# Designing a nanobody against a DUF2185 domain protein

The target is a DUF2185 domain-containing protein from Chryseobacterium.

Target sequence: MENLAVITTKFVLEDNSPIVSVFKDEEGDWQFFGKEKGILEEDARVIKLEEILRIDKSIGDILAIKNRSHVWREDAG

Starting nanobody, numbered sequentially along the chain: QVQLVESGGGLVQAGGSLRLSCAASRRTRVIFTMAWFRQAPGKEREFVAKIKTLLGTTTYGDSVKGRFTISRDNAEYLVYLQMDSLKPEDTAVYYCAALQSGFSSTDPEEFDYWGQGTQVTVSS

Here is the predicted structure of the unmutated complex.
């Protein structure tokens, strides 16, 4: 699970933007976004799920959500 | 806006092969999914194949599984559909489509952008 390739943004990785929006799609692939909108292809990053868990341990609480789910929050807080 | 341009359609004998291409002419927001749909005369638009542009995950419609392969060139939003072992029932207009949502889909109504289509005709 921690070795899964997942999508996030340079804002999460480089700018410490808190993760506030999480998708698990129909195929079980994960996407992790901060508050930034209108993400361009150049802003996207592919990393390992274990790195997301290092950035935000609370993501561990939602690993069992069903496919085709969107989870969001107002802050990482 | 994203413009999608298909190419590679034509006439081919049953058992033959064709390779379709789809290129995006302009990029704005990230496109998460690119897909091929097809529509035969008198039928509804049918899902053929999709690819997740960043992760490379592919999905195929049951009628083409094992015969068709979707792939992406690592440059730009350029996607191919390799069609092998073609049958007369594969005759249709093939459409490229793009989706900018974080969810993947096989429902044509969920897709944001469409090409004009390219005709594939498979003779018996």
């Amino acid at each position: 699970m921690e070795n899964l390739a997942v999508i996030t943004t340079k804002f999460v990785l480089e700018d410490n933007s808190p993760i506030v929006s999480v998708f698990k799609d129909e195929e079980g692939d994960w996407q992790f976004f901060g508050k930034e909108k209108g993400i361009l292809e150049e802003d996207a990053r592919v990393i390992k799920l274990e790195e997301i868990l290092r950035i935000d341990k609370s993501i561990g609480d939602i690993l069992a959500i069903k496919n085709r789910s969107h989870v969001w929050r107002e802050d990482a807080g | 806006q994203v413009q999608l341009v298909e190419s590679g359609g034509g006439l081919v004998q049953a058992g033959g092969s064709l390779r379709l291409s789809c290129a995006a002419s302009r990029r704005t927001r990230v496109i998460f999914t690119m897909a091929w749909f097809r529509q035969a005369p008198g039928k509804e638009r049918e899902f053929v194949a999709k690819i997740k542009t960043l992760l490379g995950t592919t999905t195929y419609g049951d009628s083409v599984k094992g015969r068709f392969t979707i792939s992406r060139d690592n440059a730009e939003y350029l996607v191919y559909l390799q069609m092998d072992s073609l049958k007369p029932e594969d005759t249709a207009v093939y459409y490229c489509a793009a989706l900018q949502s974080g969810f993947s889909s096989t429902d044509p109504e969920e897709f944001d952008y469409w090409g004009q289509g390219t005709q594939v005709t498979v003779s018996s």

Every structure and binding outcome here comes from computation, and none has been measured.

## Arg29Leu

In the binder's CDR1, Arg29 rests against the target's Gly38. If the binder carried Arg29Leu, would its predicted binding get stronger?

No, it would stay about the same. Leucine lies against Gly38 just as arginine does, which suggests that the positive charge contributes little here. The starting design remains the template, the best design so far, on which each variant is built.

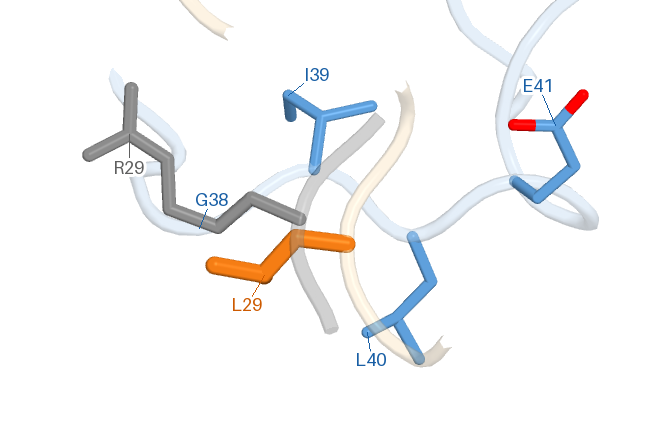
Arg29Leu beside target residues Gly38 to Glu41, with the old side chain in gray, the new one in orange and the target's residues in blue. In every panel, a dashed line is a polar contact in that particular model; only those that persist from model to model count as bonds in the text.

## Phe32Ile

Further along CDR1, Phe32 packs against the target's Gln31 and Phe33. Is predicted binding tighter or looser after Phe32Ile?

Tighter. Isoleucine keeps the contact with Gln31 but no longer reaches Phe33, so the contacts alone do not explain the gain. Perhaps the smaller, branched side chain lets the loop settle more comfortably. Phe32Ile joins the template.

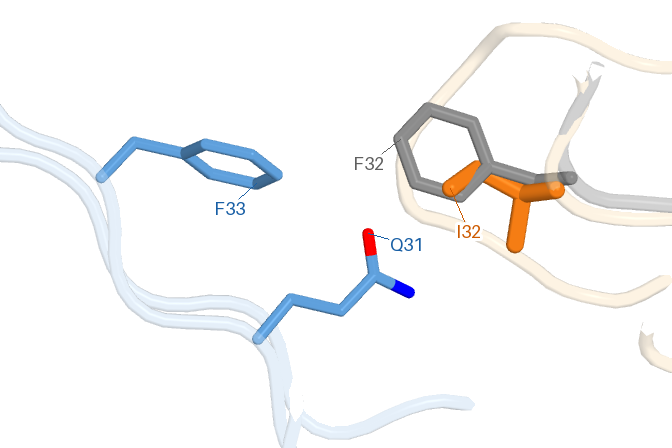
Phe32Ile with the target's Gln31 and Phe33.

## Arg29Tyr

The binder's Arg29 still leans on the target's Gly38. Would you keep an Arg29Tyr variant or drop it?

Either way, since predicted binding hardly shifts. Tyrosine touches the same glycine, which has no side chain for a ring to pack against. Elsewhere, the binder's Leu54 loses contact with the target's Ala44, at no evident cost. The template keeps arginine.

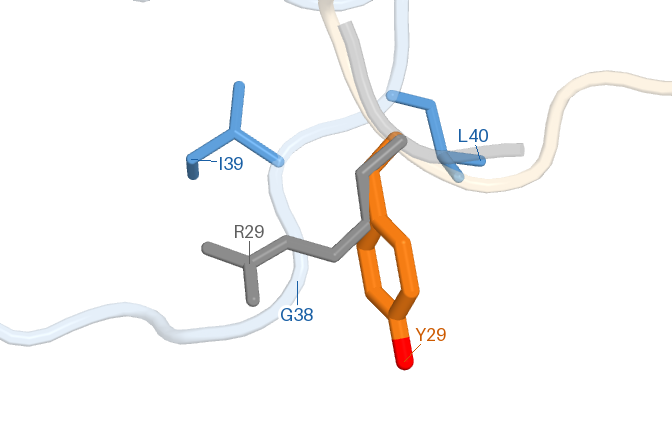
Arg29Tyr near the target's Gly38, Ile39 and Leu40.

## Leu55Gln

Leu55, in the binder's CDR2, sits against the target's Ala5, Ile7, Asp29 and Val46. Were the binder to carry Leu55Gln, how would it fare relative to the template?

Likely far worse. Of those partners, glutamine retains only Ile7, and the binder's Leu54 again parts from Ala44. This patch of target strands is mostly hydrophobic, and a polar amide is probably a poor cover for it.

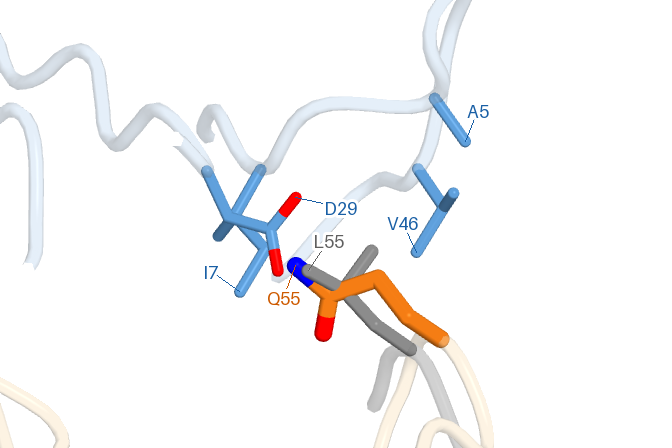
Leu55Gln among the target's Ala5, Ile7, Asp29 and Val46.

## Leu55Phe

Leu55Phe puts an aromatic ring where the binder's leucine meets that same patch. Can this variant out-bind the template?

No, it is predicted to fall short. Phenylalanine touches the target's Ala5, Ile7 and Asp29 and adds Val6, but loses Val46, while the contact between the binder's Leu54 and Ala44 also goes. Hydrophobicity alone seems insufficient: a flat ring may fit less well than leucine's forked tip.

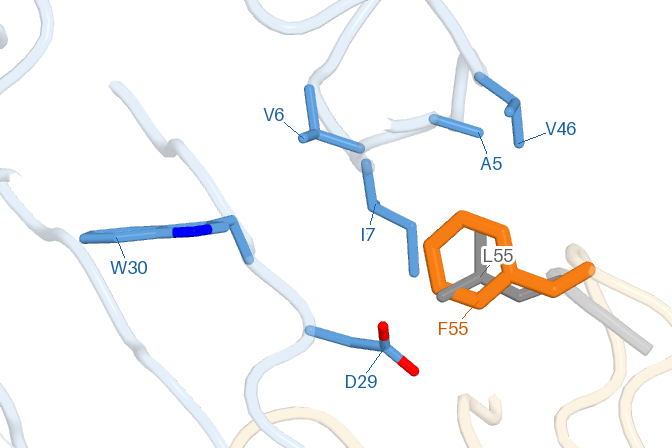
Leu55Phe with the target's Ala5, Val6, Ile7, Asp29, Trp30 and Val46.

## Leu54Ser

Next door in CDR2, Leu54 lies against the target's Ile7 and Ala44. Does Leu54Ser reduce how well the binder is predicted to hold on?

Yes, the hold is greatly reduced. Serine touches only Ile7, and a new backbone hydrogen bond between the binder's Thr28 and the target's Glu41 does not compensate. Since the Ala44 contact can vanish harmlessly, as with Arg29Tyr, the likelier cause is the loss of nonpolar bulk beside Ile7.

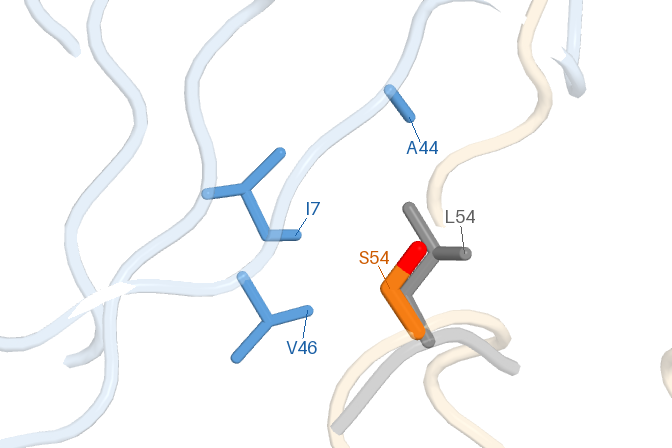
Leu54Ser facing the target's Ile7, Ala44 and Val46.

## Lys52Phe

The binder's Lys52, also in CDR2, forms salt bridges with the target's Asp25, Glu27 and Asp29, and packs against Glu27. With Lys52Phe, would predicted binding get stronger?

No, it would weaken sharply. The prediction finds no reliable placement for the binder, so there are no new contacts to read. An uncharged ring cannot pair with carboxylates, and presumably leaves this acidic cluster without its central partner.

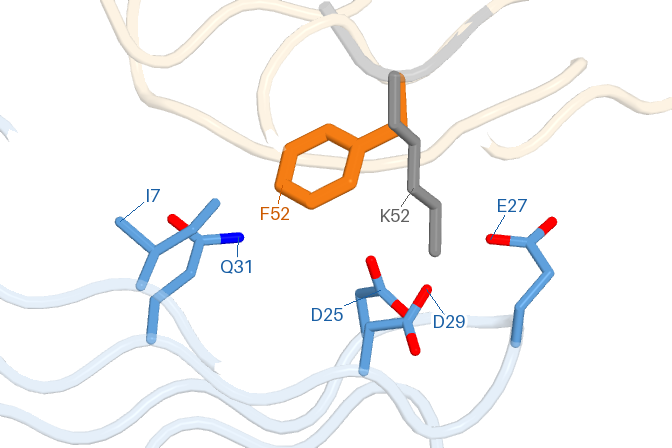
Lys52Phe, laid onto the template's pose, with the target's Ile7, Asp25, Glu27, Asp29 and Gln31.

## Gly102Trp

In the binder's CDR3, Gly102 makes a backbone hydrogen bond to the target's Gln31. Should we expect tighter or looser binding after Gly102Trp?

Looser. Tryptophan packs against the target's Phe23, Gln31 and Phe33, but the hydrogen bond disappears. The binder's Thr57 gains contacts with Glu27 and Asp29, while its Arg29 leaves Gly38, its Val30 stops packing on Ile39 and its Glu110 loses a salt bridge to Arg68. Such scattered changes suggest that the large ring shifts the whole binder to make room.

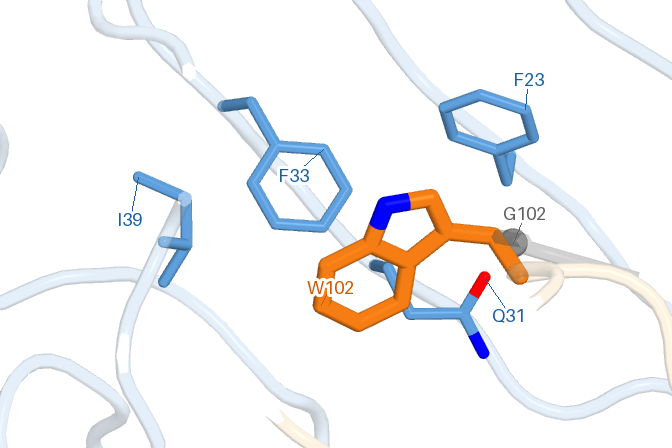
Gly102Trp beside the target's Phe23, Gln31, Phe33 and Ile39.

## Lys52Ala

Lys52Ala trims to a methyl group the binder lysine that bridges the target's Asp25, Glu27 and Asp29. Would you keep this variant or drop it?

Drop it, because predicted binding suffers badly. Once again the binder cannot be placed with confidence. A small side chain fares as poorly as a bulky one, which points to the missing positive charge as the shared cause.

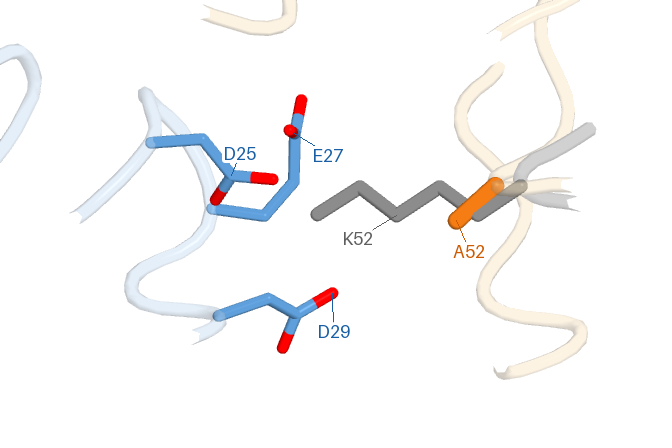
Lys52Ala with the target's Asp25, Glu27 and Asp29.

## Leu55Met

Return to the binder's Leu55, nestled among the target's Ala5, Ile7, Asp29 and Val46. How would Leu55Met fare against the template?

Likely worse. Methionine holds the hydrophobic partners but loses Asp29, and its flexible, unbranched chain may fill the site less snugly. Both nonpolar replacements cost less than glutamine, so the site appears to need hydrophobicity first and leucine's shape as well.

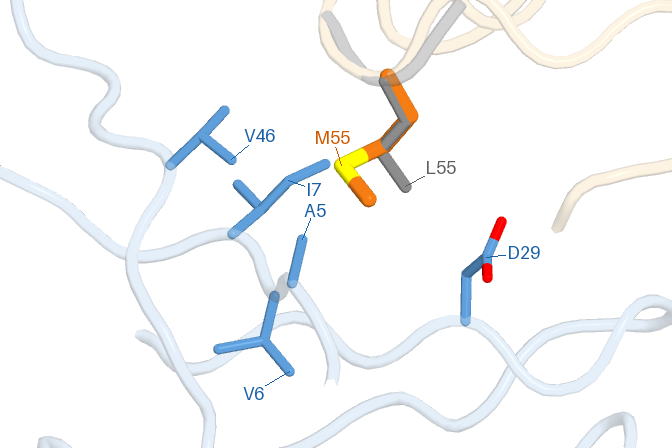
Leu55Met among the target's Ala5, Val6, Ile7, Asp29 and Val46.

## Leu54Val

Leu54Val shortens by one carbon the binder side chain that touches the target's Ile7 and Ala44. Can it out-bind the template?

No, it falls far short in the prediction. Valine keeps Ile7 and trades Ala44 for Val46, a change that seems too modest to explain so large a loss. Both valine and serine are shorter than leucine, so reach may matter as much as nonpolar character.

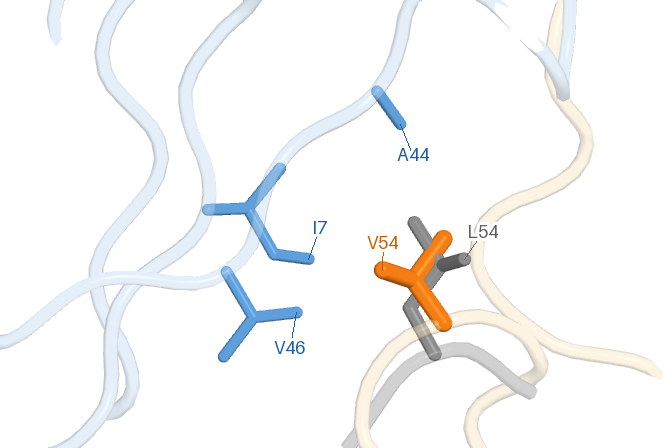
Leu54Val facing the target's Ile7, Ala44 and Val46.

## Ser105Thr

Ser105, in the binder's CDR3, only grazes the target's Glu26 and Arg68. Does Ser105Thr reduce the predicted hold?

No, the hold is essentially unaffected. Threonine forms a hydrogen bond to Glu26, while the binder's Leu54 slips off Ala44. A bond at the rim of an interface competes with water, which may be why it earns so little. Serine stays in the template.

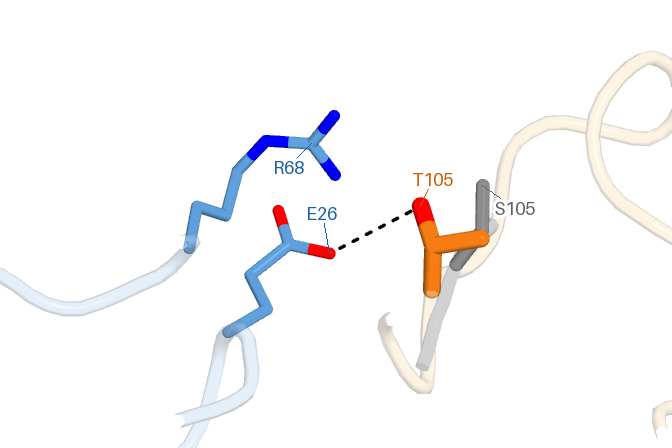
Ser105Thr near the target's Glu26 and Arg68.

## Phe103Tyr

The binder's Phe103, also in CDR3, packs against the target's Phe23, Arg68, Ser69 and His70. If it carried a hydroxyl, as in Phe103Tyr, would predicted binding get stronger?

No, it would stay about the same. Tyrosine touches the same residues and adds no hydrogen bond. The shared ring probably does the work, and the template keeps phenylalanine.

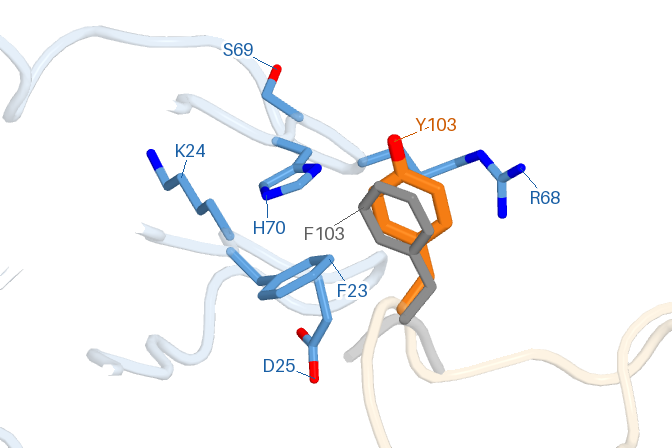
Phe103Tyr with the target's Phe23 to Asp25 and Arg68 to His70.

## Arg29Phe

Back in CDR1, Arg29 has the target's Gly38 as its partner. Is modelled binding tighter or looser after Arg29Phe?

Neither, really. Phenylalanine keeps Gly38 and also reaches the target's Leu40, without clear benefit. With arginine, leucine, tyrosine and phenylalanine all performing alike, this position appears peripheral. The template is unchanged.

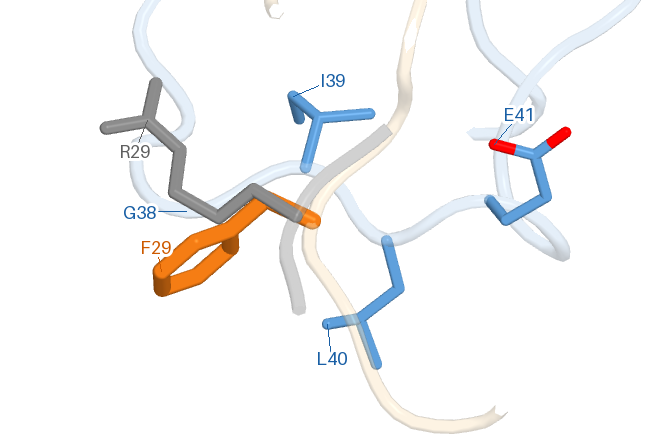
Arg29Phe beside target residues Gly38 to Glu41.

## Gly102Asn

The binder's Gly102 holds the target's Gln31 through its backbone alone. Would you keep a Gly102Asn variant or drop it?

Keep it, because predicted binding improves. Asparagine preserves the backbone bond, adds a side-chain hydrogen bond to Gln31 and packs against Phe23. A compact amide seems to supply a polar partner without the crowding of tryptophan.

Other contacts move too, and may contribute. The binder's Val30 reaches Ala44, and its Ile31 meets Ile7 and Gln31. Meanwhile its Arg29 leaves Gly38, its Leu54 leaves Ala44 and its framework Arg72 loses a salt bridge to Glu41. Gly102Asn joins Phe32Ile in the template.

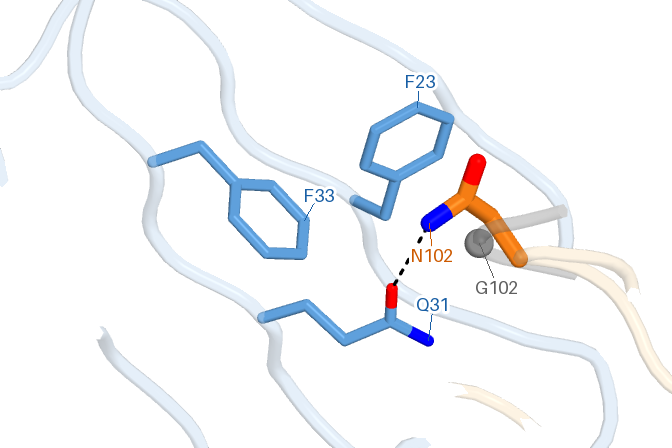
Gly102Asn with the target's Phe23, Gln31 and Phe33.

## Asn102Tyr

The binder's Asn102 now touches the target's Phe23 and bonds to Gln31 through both backbone and side chain. How would Asn102Tyr fare relative to this template?

Likely worse. Tyrosine keeps the backbone bond and packs against Phe23, Gln31 and Phe33, but gives up the side-chain hydrogen bond. The binder's Ile31 gains a backbone bond to Glu41 yet leaves Ile7 and Gln31, and its Val30 leaves Ala44. As with tryptophan, a large ring here seems to gain local packing at the expense of CDR1.

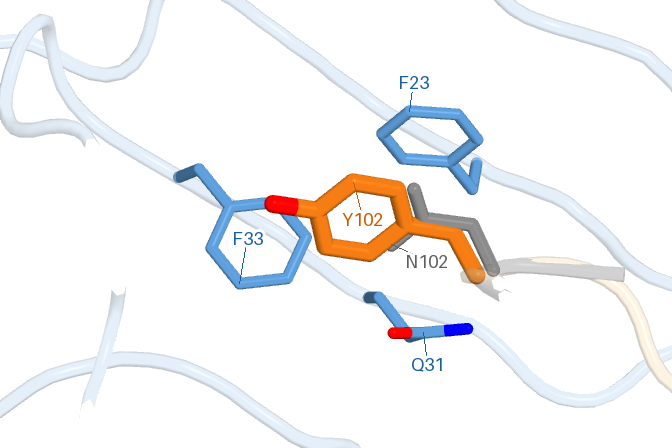
Asn102Tyr with the target's Phe23, Gln31 and Phe33.

## What this target wants from a binder

The best design carries Phe32Ile and Gly102Asn. It is predicted to bind far better than the starting nanobody, although confidence in its modelled interface is moderate.

Final sequence: QVQLVESGGGLVQAGGSLRLSCAASRRTRVIITMAWFRQAPGKEREFVAKIKTLLGTTTYGDSVKGRFTISRDNAEYLVYLQMDSLKPEDTAVYYCAALQSNFSSTDPEEFDYWGQGTQVTVSS

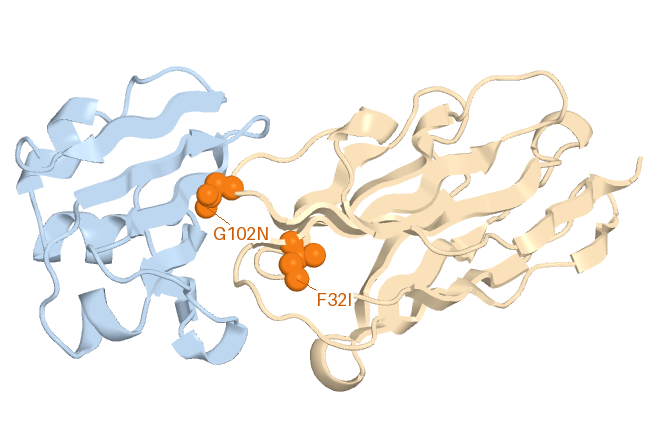
The final complex, with the target in pale blue, the binder in pale orange and the side chains that differ from the start as orange spheres.

The predictions place the greatest demands on the binder's CDR2. They favor a positively charged lysine at 52, facing the target's Asp25, Glu27 and Asp29, and leucines at 54 and 55 over the hydrophobic patch around the target's Ile7. The binder's Lys50 and Thr57 also engage the acidic cluster, but are untested.

In CDR3, the predictions favor a small amide at 102 that can hydrogen-bond to the target's Gln31, and accept either phenylalanine or tyrosine at 103, against Phe23 and Arg68. In CDR1 they prefer isoleucine to phenylalanine at 32, perhaps indirectly, since that loop's final contacts come from Arg27, Val30 and Ile31. Binder positions 29 and 105 are indifferent to the replacements tried.

The predictions argue against removing the charge at 52, shortening 54, making 55 polar or changing its shape, and putting a large ring at 102. An added contact helps only some variants, and is worth judging by what it displaces.